# Side-chain swaps in a minibinder against a Gilvimarinus tetratricopeptide repeat protein

The target was a tetratricopeptide repeat protein from Gilvimarinus.

Target sequence: MSRSHDDTTNDNCSEPSSEISGLTRQVRRLCADGYRLYDSAEYRLALRSFYQAWLIIPKPQTQHIEAGWVLTAIGDSYFRLGQYEQGAESLQSALCCPTAEQSPFVQLRLGQCLWQIGRHAEARKCLFHAYQSQGENLFATELECYRKAIEDLLPHD

Starting binder sequence: MSEEIKELLLKLRKLRRKIQFAEEEDKAPIILEHLKVVESKLAEAEKEVKELEEAGDYKQAEKSFRIFMKIAEQNLKQPGIPEFMEKLKNQ

All structures and effects on binding described here were predicted by computation, not measured in a laboratory.

## 1. Ile31Lys

Ile31Lys, in the binder's second helix, was predicted to disfavor binding relative to the starting design. Neither side chain made a stable target contact, but the binder moved. Its Arg13 lost a hydrogen bond to the backbone of target Asn137 and approached target Phe105 and the like-charged Arg80. The cost may have come from this rearrangement, and the swap was dropped.

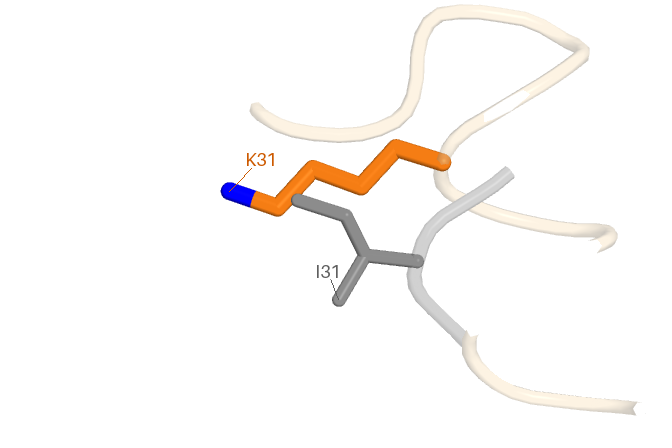
Ile31Lys with the old binder overlaid on the new pose, old side chain gray and new orange; target residues, blue in close-ups, are too distant to appear. These views use one predicted model apiece and draw its polar contacts as dashes; the text follows the consensus of the predictions, so the two can differ.

## 2. Arg13Ile and Glu24Pro

The predicted binding verdict on Arg13Ile with Glu24Pro was an improvement, and this variant became the current lead. In the binder's first helix, Arg13 had hydrogen-bonded to target Thr141 and the Asn137 backbone, whereas isoleucine only grazed Thr141. In the second helix, Pro24 brushed target Arg25 and Arg28, where glutamate had made no lasting contact.

The binder resettled, its Glu25 gaining a salt bridge to target Arg25 and its Lys47 losing one to target Glu136. Neither swap could be credited separately.

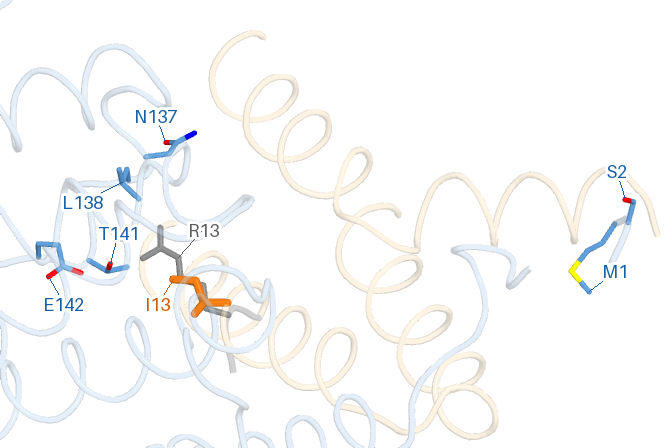
Arg13Ile, with target residues including Asn137, Leu138, Thr141 and Glu142.

## 3. Ile31Lys and Glu62Lys

The variant with Ile31Lys and Glu62Lys outperformed the current lead in predicted binding, and both swaps were kept. Neither position, in the binder's second and third helices respectively, held a consistent target contact before or after, so contacts did not explain the gain. Ile31Lys had been unfavorable alone, and either its partner or the changed background could have made the difference.

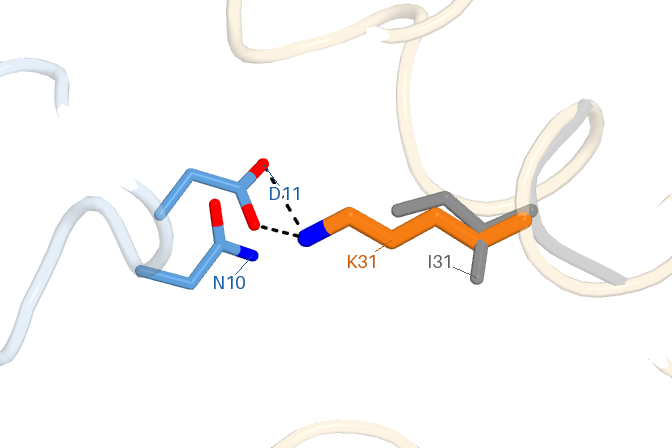
Ile31Lys, with target Asn10 and Asp11.

## 4. Lys41Phe

When Lys41Phe was introduced into the current lead, predicted binding improved greatly, and the swap was carried forward. Neither residue at this second-helix position engaged the target steadily. The binder nevertheless repositioned, bringing its Leu9 and Ile13 against target Thr141 and its Arg17 against target Tyr38, while its Gln74 lost hydrogen bonds to target Gln134 and Asn137. The benefit was probably indirect, perhaps through the aromatic ring altering how the binder's helices fitted together.

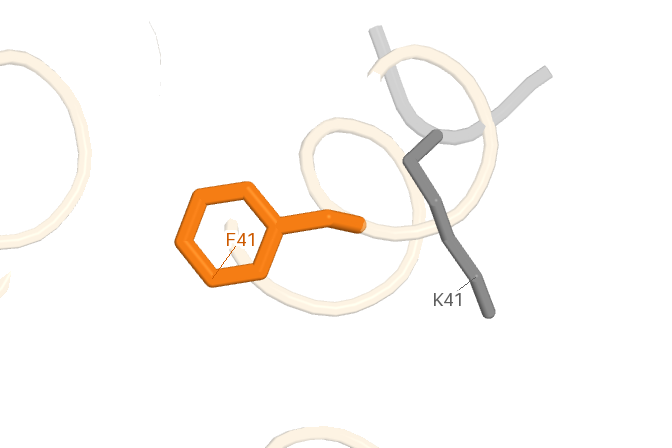
Lys41Phe, with no target residue near enough to be drawn.

## 5. Leu10Lys

Leu10Lys, within the binder's first helix, had an essentially neutral influence on modelled binding and was not kept. Leucine had rested against target Thr141, which lysine only skimmed, and binder Met1 left target Ala140 as the pose changed. These contacts appeared to contribute little.

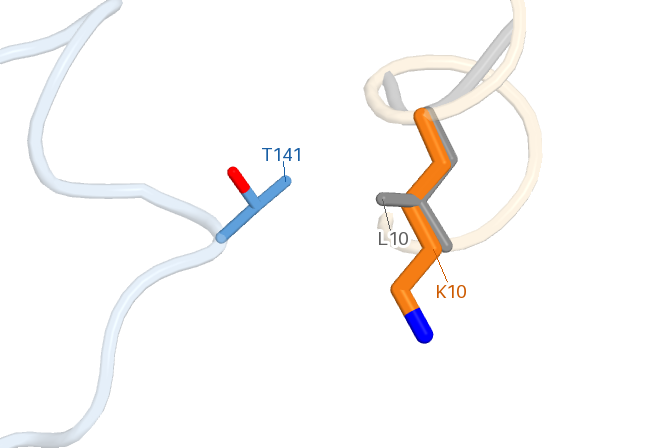
Leu10Lys, with target Thr141.

## 6. Lys14Asn and Lys31Asn

For Lys14Asn with Lys31Asn, the computed verdict was much worse binding than the current lead. In that lead, binder Lys14 lay against target Asp39, and binder Lys31 had come to lie against target Asp7. Asn14 scarcely reached Asp39, Asn31 had no stable partner, and binder Phe21 lost touch with target Ala32.

Each swap replaced a long, positive side chain near an aspartate with a short, neutral one. That plausibly explained the loss, though the share of each was unknown.

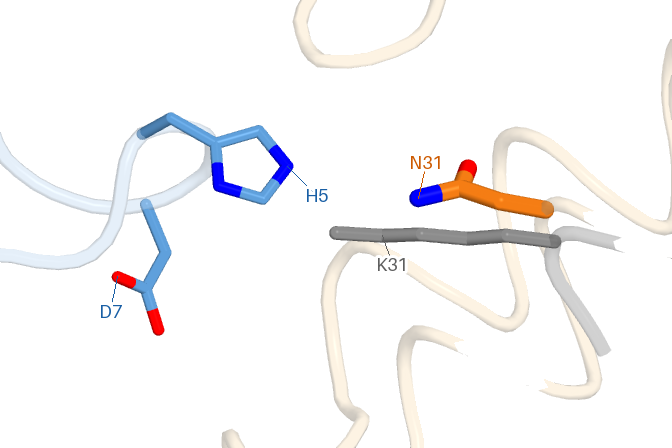
Lys31Asn, with target His5 and Asp7.

## 7. Lys27Glu and Gln78Ile

The variant carrying Lys27Glu and Gln78Ile underperformed the current lead in predicted binding. Lys27, in the binder's second helix, had sat near the like-charged target Arg28, but glutamate made only a glancing contact there, with no salt bridge. In a binder loop, Ile78 could not replace the hydrogen bond from Gln78 to target Gln134.

Binder Gln74 also lost hydrogen bonds to target Glu136 and the Asn137 backbone. These losses may have outweighed any relief of repulsion.

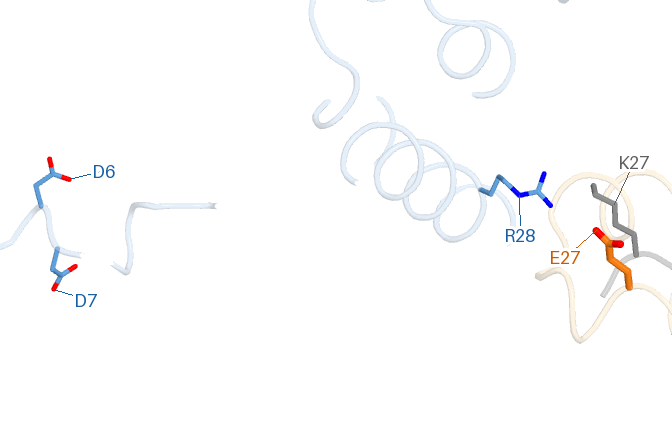
Lys27Glu, with target Asp6, Asp7 and Arg28.

## 8. Phe21Ala and Glu83Lys

When Phe21Ala and Glu83Lys entered the current lead, predicted binding weakened sharply. Phe21, in the binder's first helix, had nestled among target Arg28, Cys31, Ala32, Tyr35 and Trp69, while Glu83 in the fourth helix had no regular target partner. The variant could not be placed reliably on the target, so its contacts were unknown.

An alanine methyl cannot cover a largely nonpolar patch as a phenyl ring does. Phe21Ala was thus the likelier cause, although it was not tested alone.

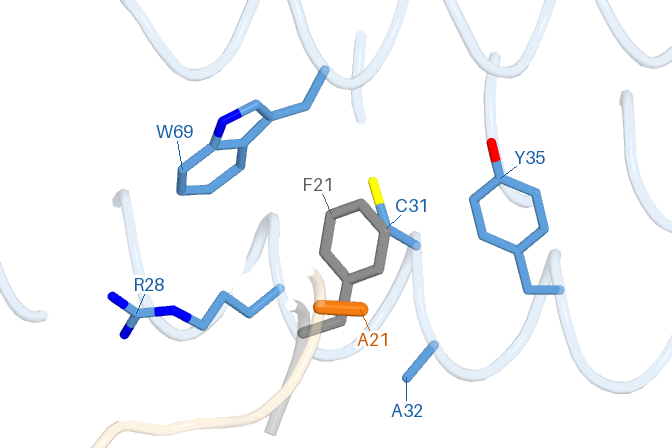
Phe21Ala, with the variant overlaid on the earlier design's pose beside target Arg28, Cys31, Ala32, Tyr35 and Trp69.

## 9. Lys87Leu

Lys87Leu, in the binder's fourth helix, had little influence on predicted binding, and the current lead stayed. Lysine had donated a hydrogen bond to the backbone of target Asp6, whereas leucine found no lasting contact. That bond seemed dispensable, perhaps because water could satisfy the backbone about as well.

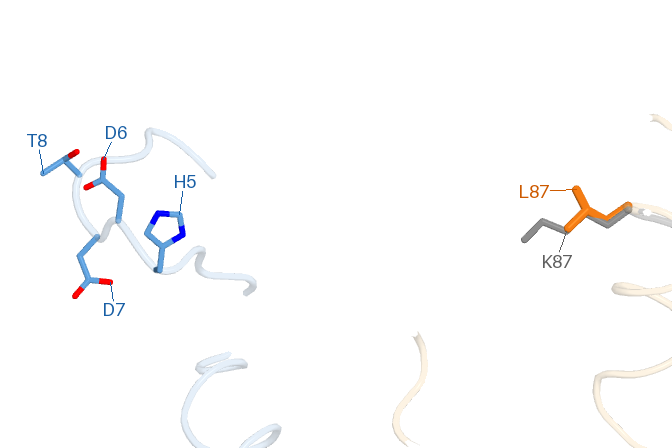
Lys87Leu, with target His5, Asp6, Asp7 and Thr8.

## 10. Gln78Tyr

The verdict on Gln78Tyr was that modelled binding worsened against the current lead. The binder loop again lost its hydrogen bond to target Gln134, and tyrosine established nothing in its place. As the binder moved, its Ile13 left target Thr141 and its Lys70 left target Glu136, although its Gln74 gained a hydrogen bond to target Asn137. Together with variant 7, this suggested that glutamine's flexible amide suited the site better than a branched or aromatic side chain.

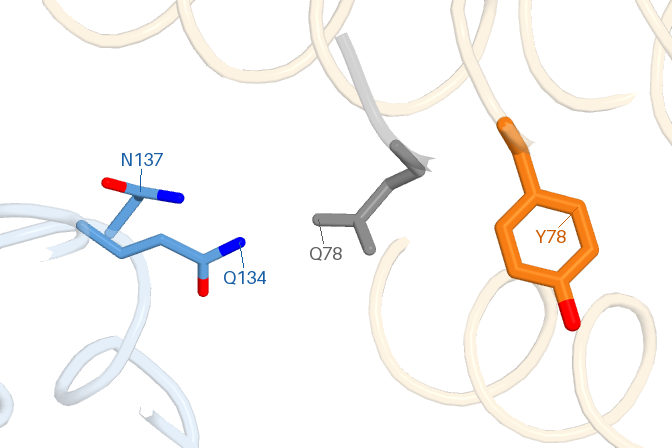
Gln78Tyr, with target Gln134 and Asn137.

## 11. Ile13Arg

Ile13Arg, which restored the starting residue in the binder's first helix, was predicted to favor binding and joined the current lead. Isoleucine had simply leaned on target Thr141. Arginine hydrogen-bonded to target Thr141 and the Leu138 backbone, lay against Phe105 and formed a salt bridge with Glu142.

These interactions apparently outweighed the nearby positive charges of target Arg80 and Arg109 and some lost contacts with Tyr38 and Glu136. The result hinted that variant 2 owed its gain to Glu24Pro, but the background had changed in between.

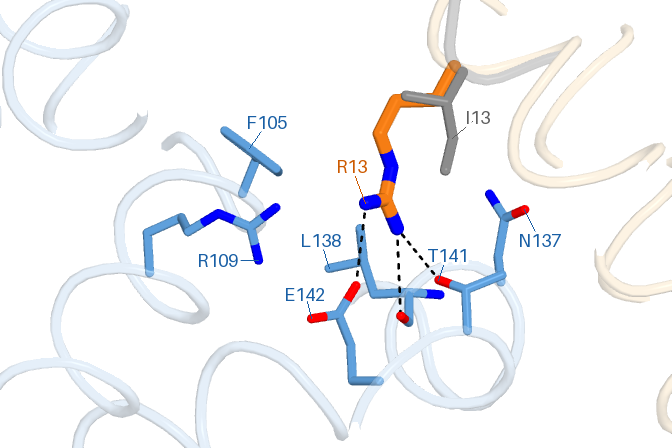
Ile13Arg, with target Phe105, Arg109, Asn137, Leu138, Thr141 and Glu142.

## 12. Gln20Asp and Gln74His

The variant combining Gln20Asp and Gln74His fell short of the current lead in computed binding. Gln20, in the binder's first helix, had lightly touched target Arg28 and Trp69, and aspartate made similarly faint contacts with target Ser2, Arg3, Asp6 and Arg28. In the third helix, His74 retained glutamine's contact with target Gln134 and added a hydrogen bond to Asn137.

However, the binder shifted and its Arg13 came away from target Phe105. That may have offset the new bond, but neither swap could be singled out.

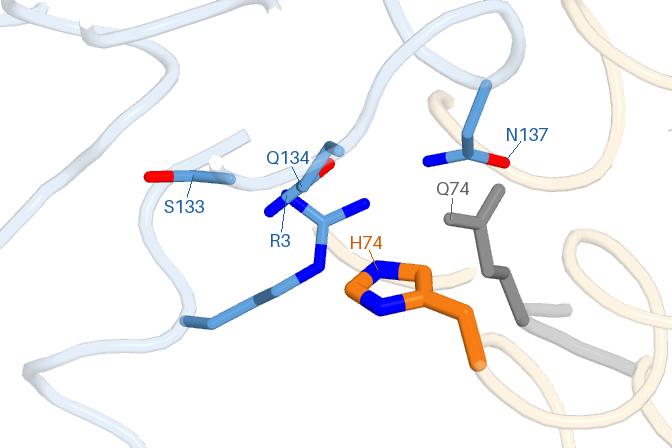
Gln74His, with target Arg3, Ser133, Gln134 and Asn137.

## 13. Arg13Leu

When Arg13Leu was introduced into the current lead, predicted binding weakened. Leucine retained none of arginine's interactions with target Phe105, Leu138, Thr141 and Glu142, and a new salt bridge from binder Arg66 to target Asp157 apparently did not compensate. Like isoleucine, leucine lacks arginine's reach, charge and side-chain hydrogen-bond donors, which probably explained why both trailed it in single-swap comparisons.

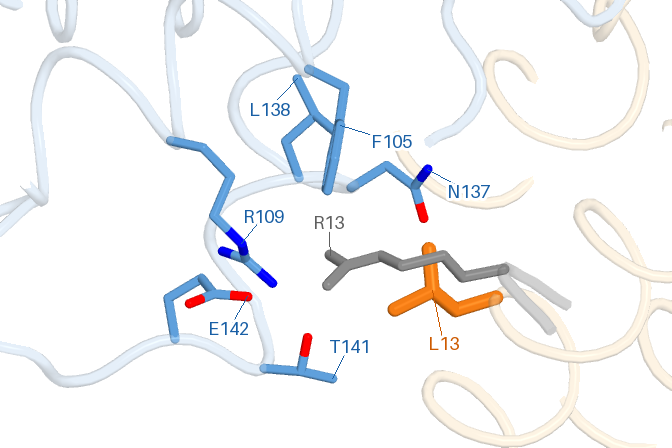
Arg13Leu, with target Phe105, Arg109, Asn137, Leu138, Thr141 and Glu142.

## 14. Leu10Lys and Ala55Ser

Leu10Lys and Ala55Ser in the binder together had a roughly neutral influence on predicted binding and were not retained. Lysine rested against target Thr141 as leucine had, presumably through the hydrocarbon part of its side chain. Position 55, in the second helix, had no stable target contact with either residue. The result agreed with variant 5.

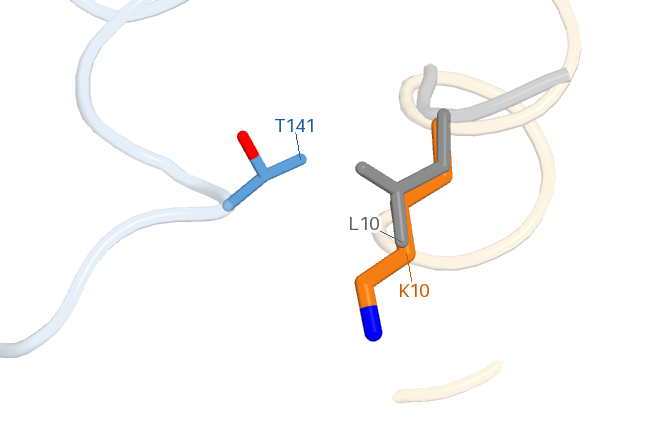
Leu10Lys, shown beside target Thr141.

## 15. Ile71Asn and Gln74Asp

The predicted verdict on Ile71Asn with Gln74Asp, both in the binder's third helix, was weaker binding than the current lead. Ile71 had spanned target Glu136 and Asn137, but asparagine kept only Asn137. Asp74 lost glutamine's contact with target Gln134. Hydrogen bonds from binder Arg13 to the target Leu138 backbone and from binder Asn75 to target Asn137 also disappeared.

Reduced nonpolar contact, or an added negative charge in the region of target Glu136, could have been responsible.

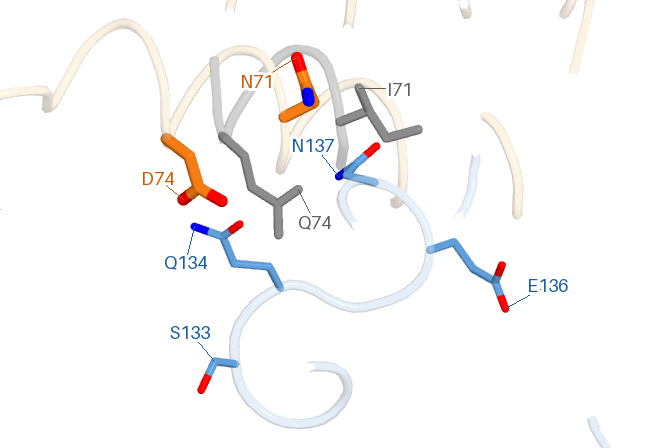
Ile71Asn and Gln74Asp, with target Ser133, Gln134, Glu136 and Asn137.

## 16. Leu10Gln

The Leu10Gln variant roughly matched the current lead in modelled binding and was not adopted. Glutamine preserved leucine's contact with target Thr141. As with lysine, this suggested that binder position 10 did not need a strictly hydrophobic residue.

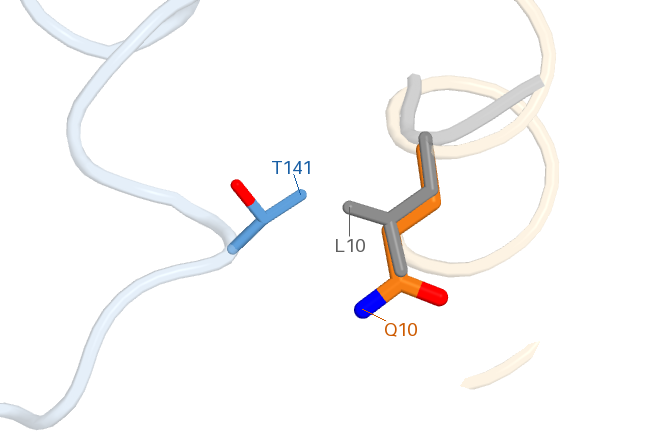
Leu10Gln, with target Thr141.

## The resulting design

The best design was variant 11, which was predicted to bind far better than the start and had a confidently modelled interface. It carried Glu24Pro, Ile31Lys, Lys41Phe and Glu62Lys, with arginine restored at position 13. None of the changed residues held a steady target contact in the final complex, so their benefit was probably indirect.

Final binder sequence: MSEEIKELLLKLRKLRRKIQFAEPEDKAPIKLEHLKVVESFLAEAEKEVKELEEAGDYKQAKKSFRIFMKIAEQNLKQPGIPEFMEKLKNQ

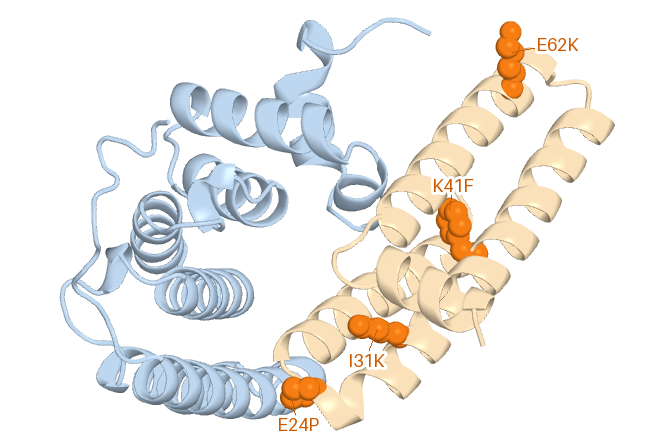
The whole final complex, with the target pale blue, the binder pale orange and side chains that differ from the start as orange spheres.

## What this target wants from a binder

The predictions favored an interface carried mainly by the binder's first helix. Position 21 suited a large aromatic residue against the target patch around Cys31, Ala32, Tyr35 and Trp69. Position 13 suited arginine, reaching target Phe105, Leu138, Thr141 and Glu142. The long, positive Lys14 and Arg17 of the binder met target Asp39, although Arg17 was never varied. Binder position 10 accepted leucine, lysine or glutamine.

The binder's third helix covered target Gln134, Glu136 and Asn137 with nonpolar Ile67 and Ile71 and the amides of Gln74 and Asn75. The predictions also favored keeping binder Gln78 and, away from direct contact, Phe41, which gave the largest gain.

They argued against aliphatic residues at binder position 13 and tyrosine at 78. On the less certain evidence of paired swaps, they also discouraged shrinking Phe21, replacing Lys14 and Lys31 with short neutral residues, and putting short polar or acidic residues at 71 and 74.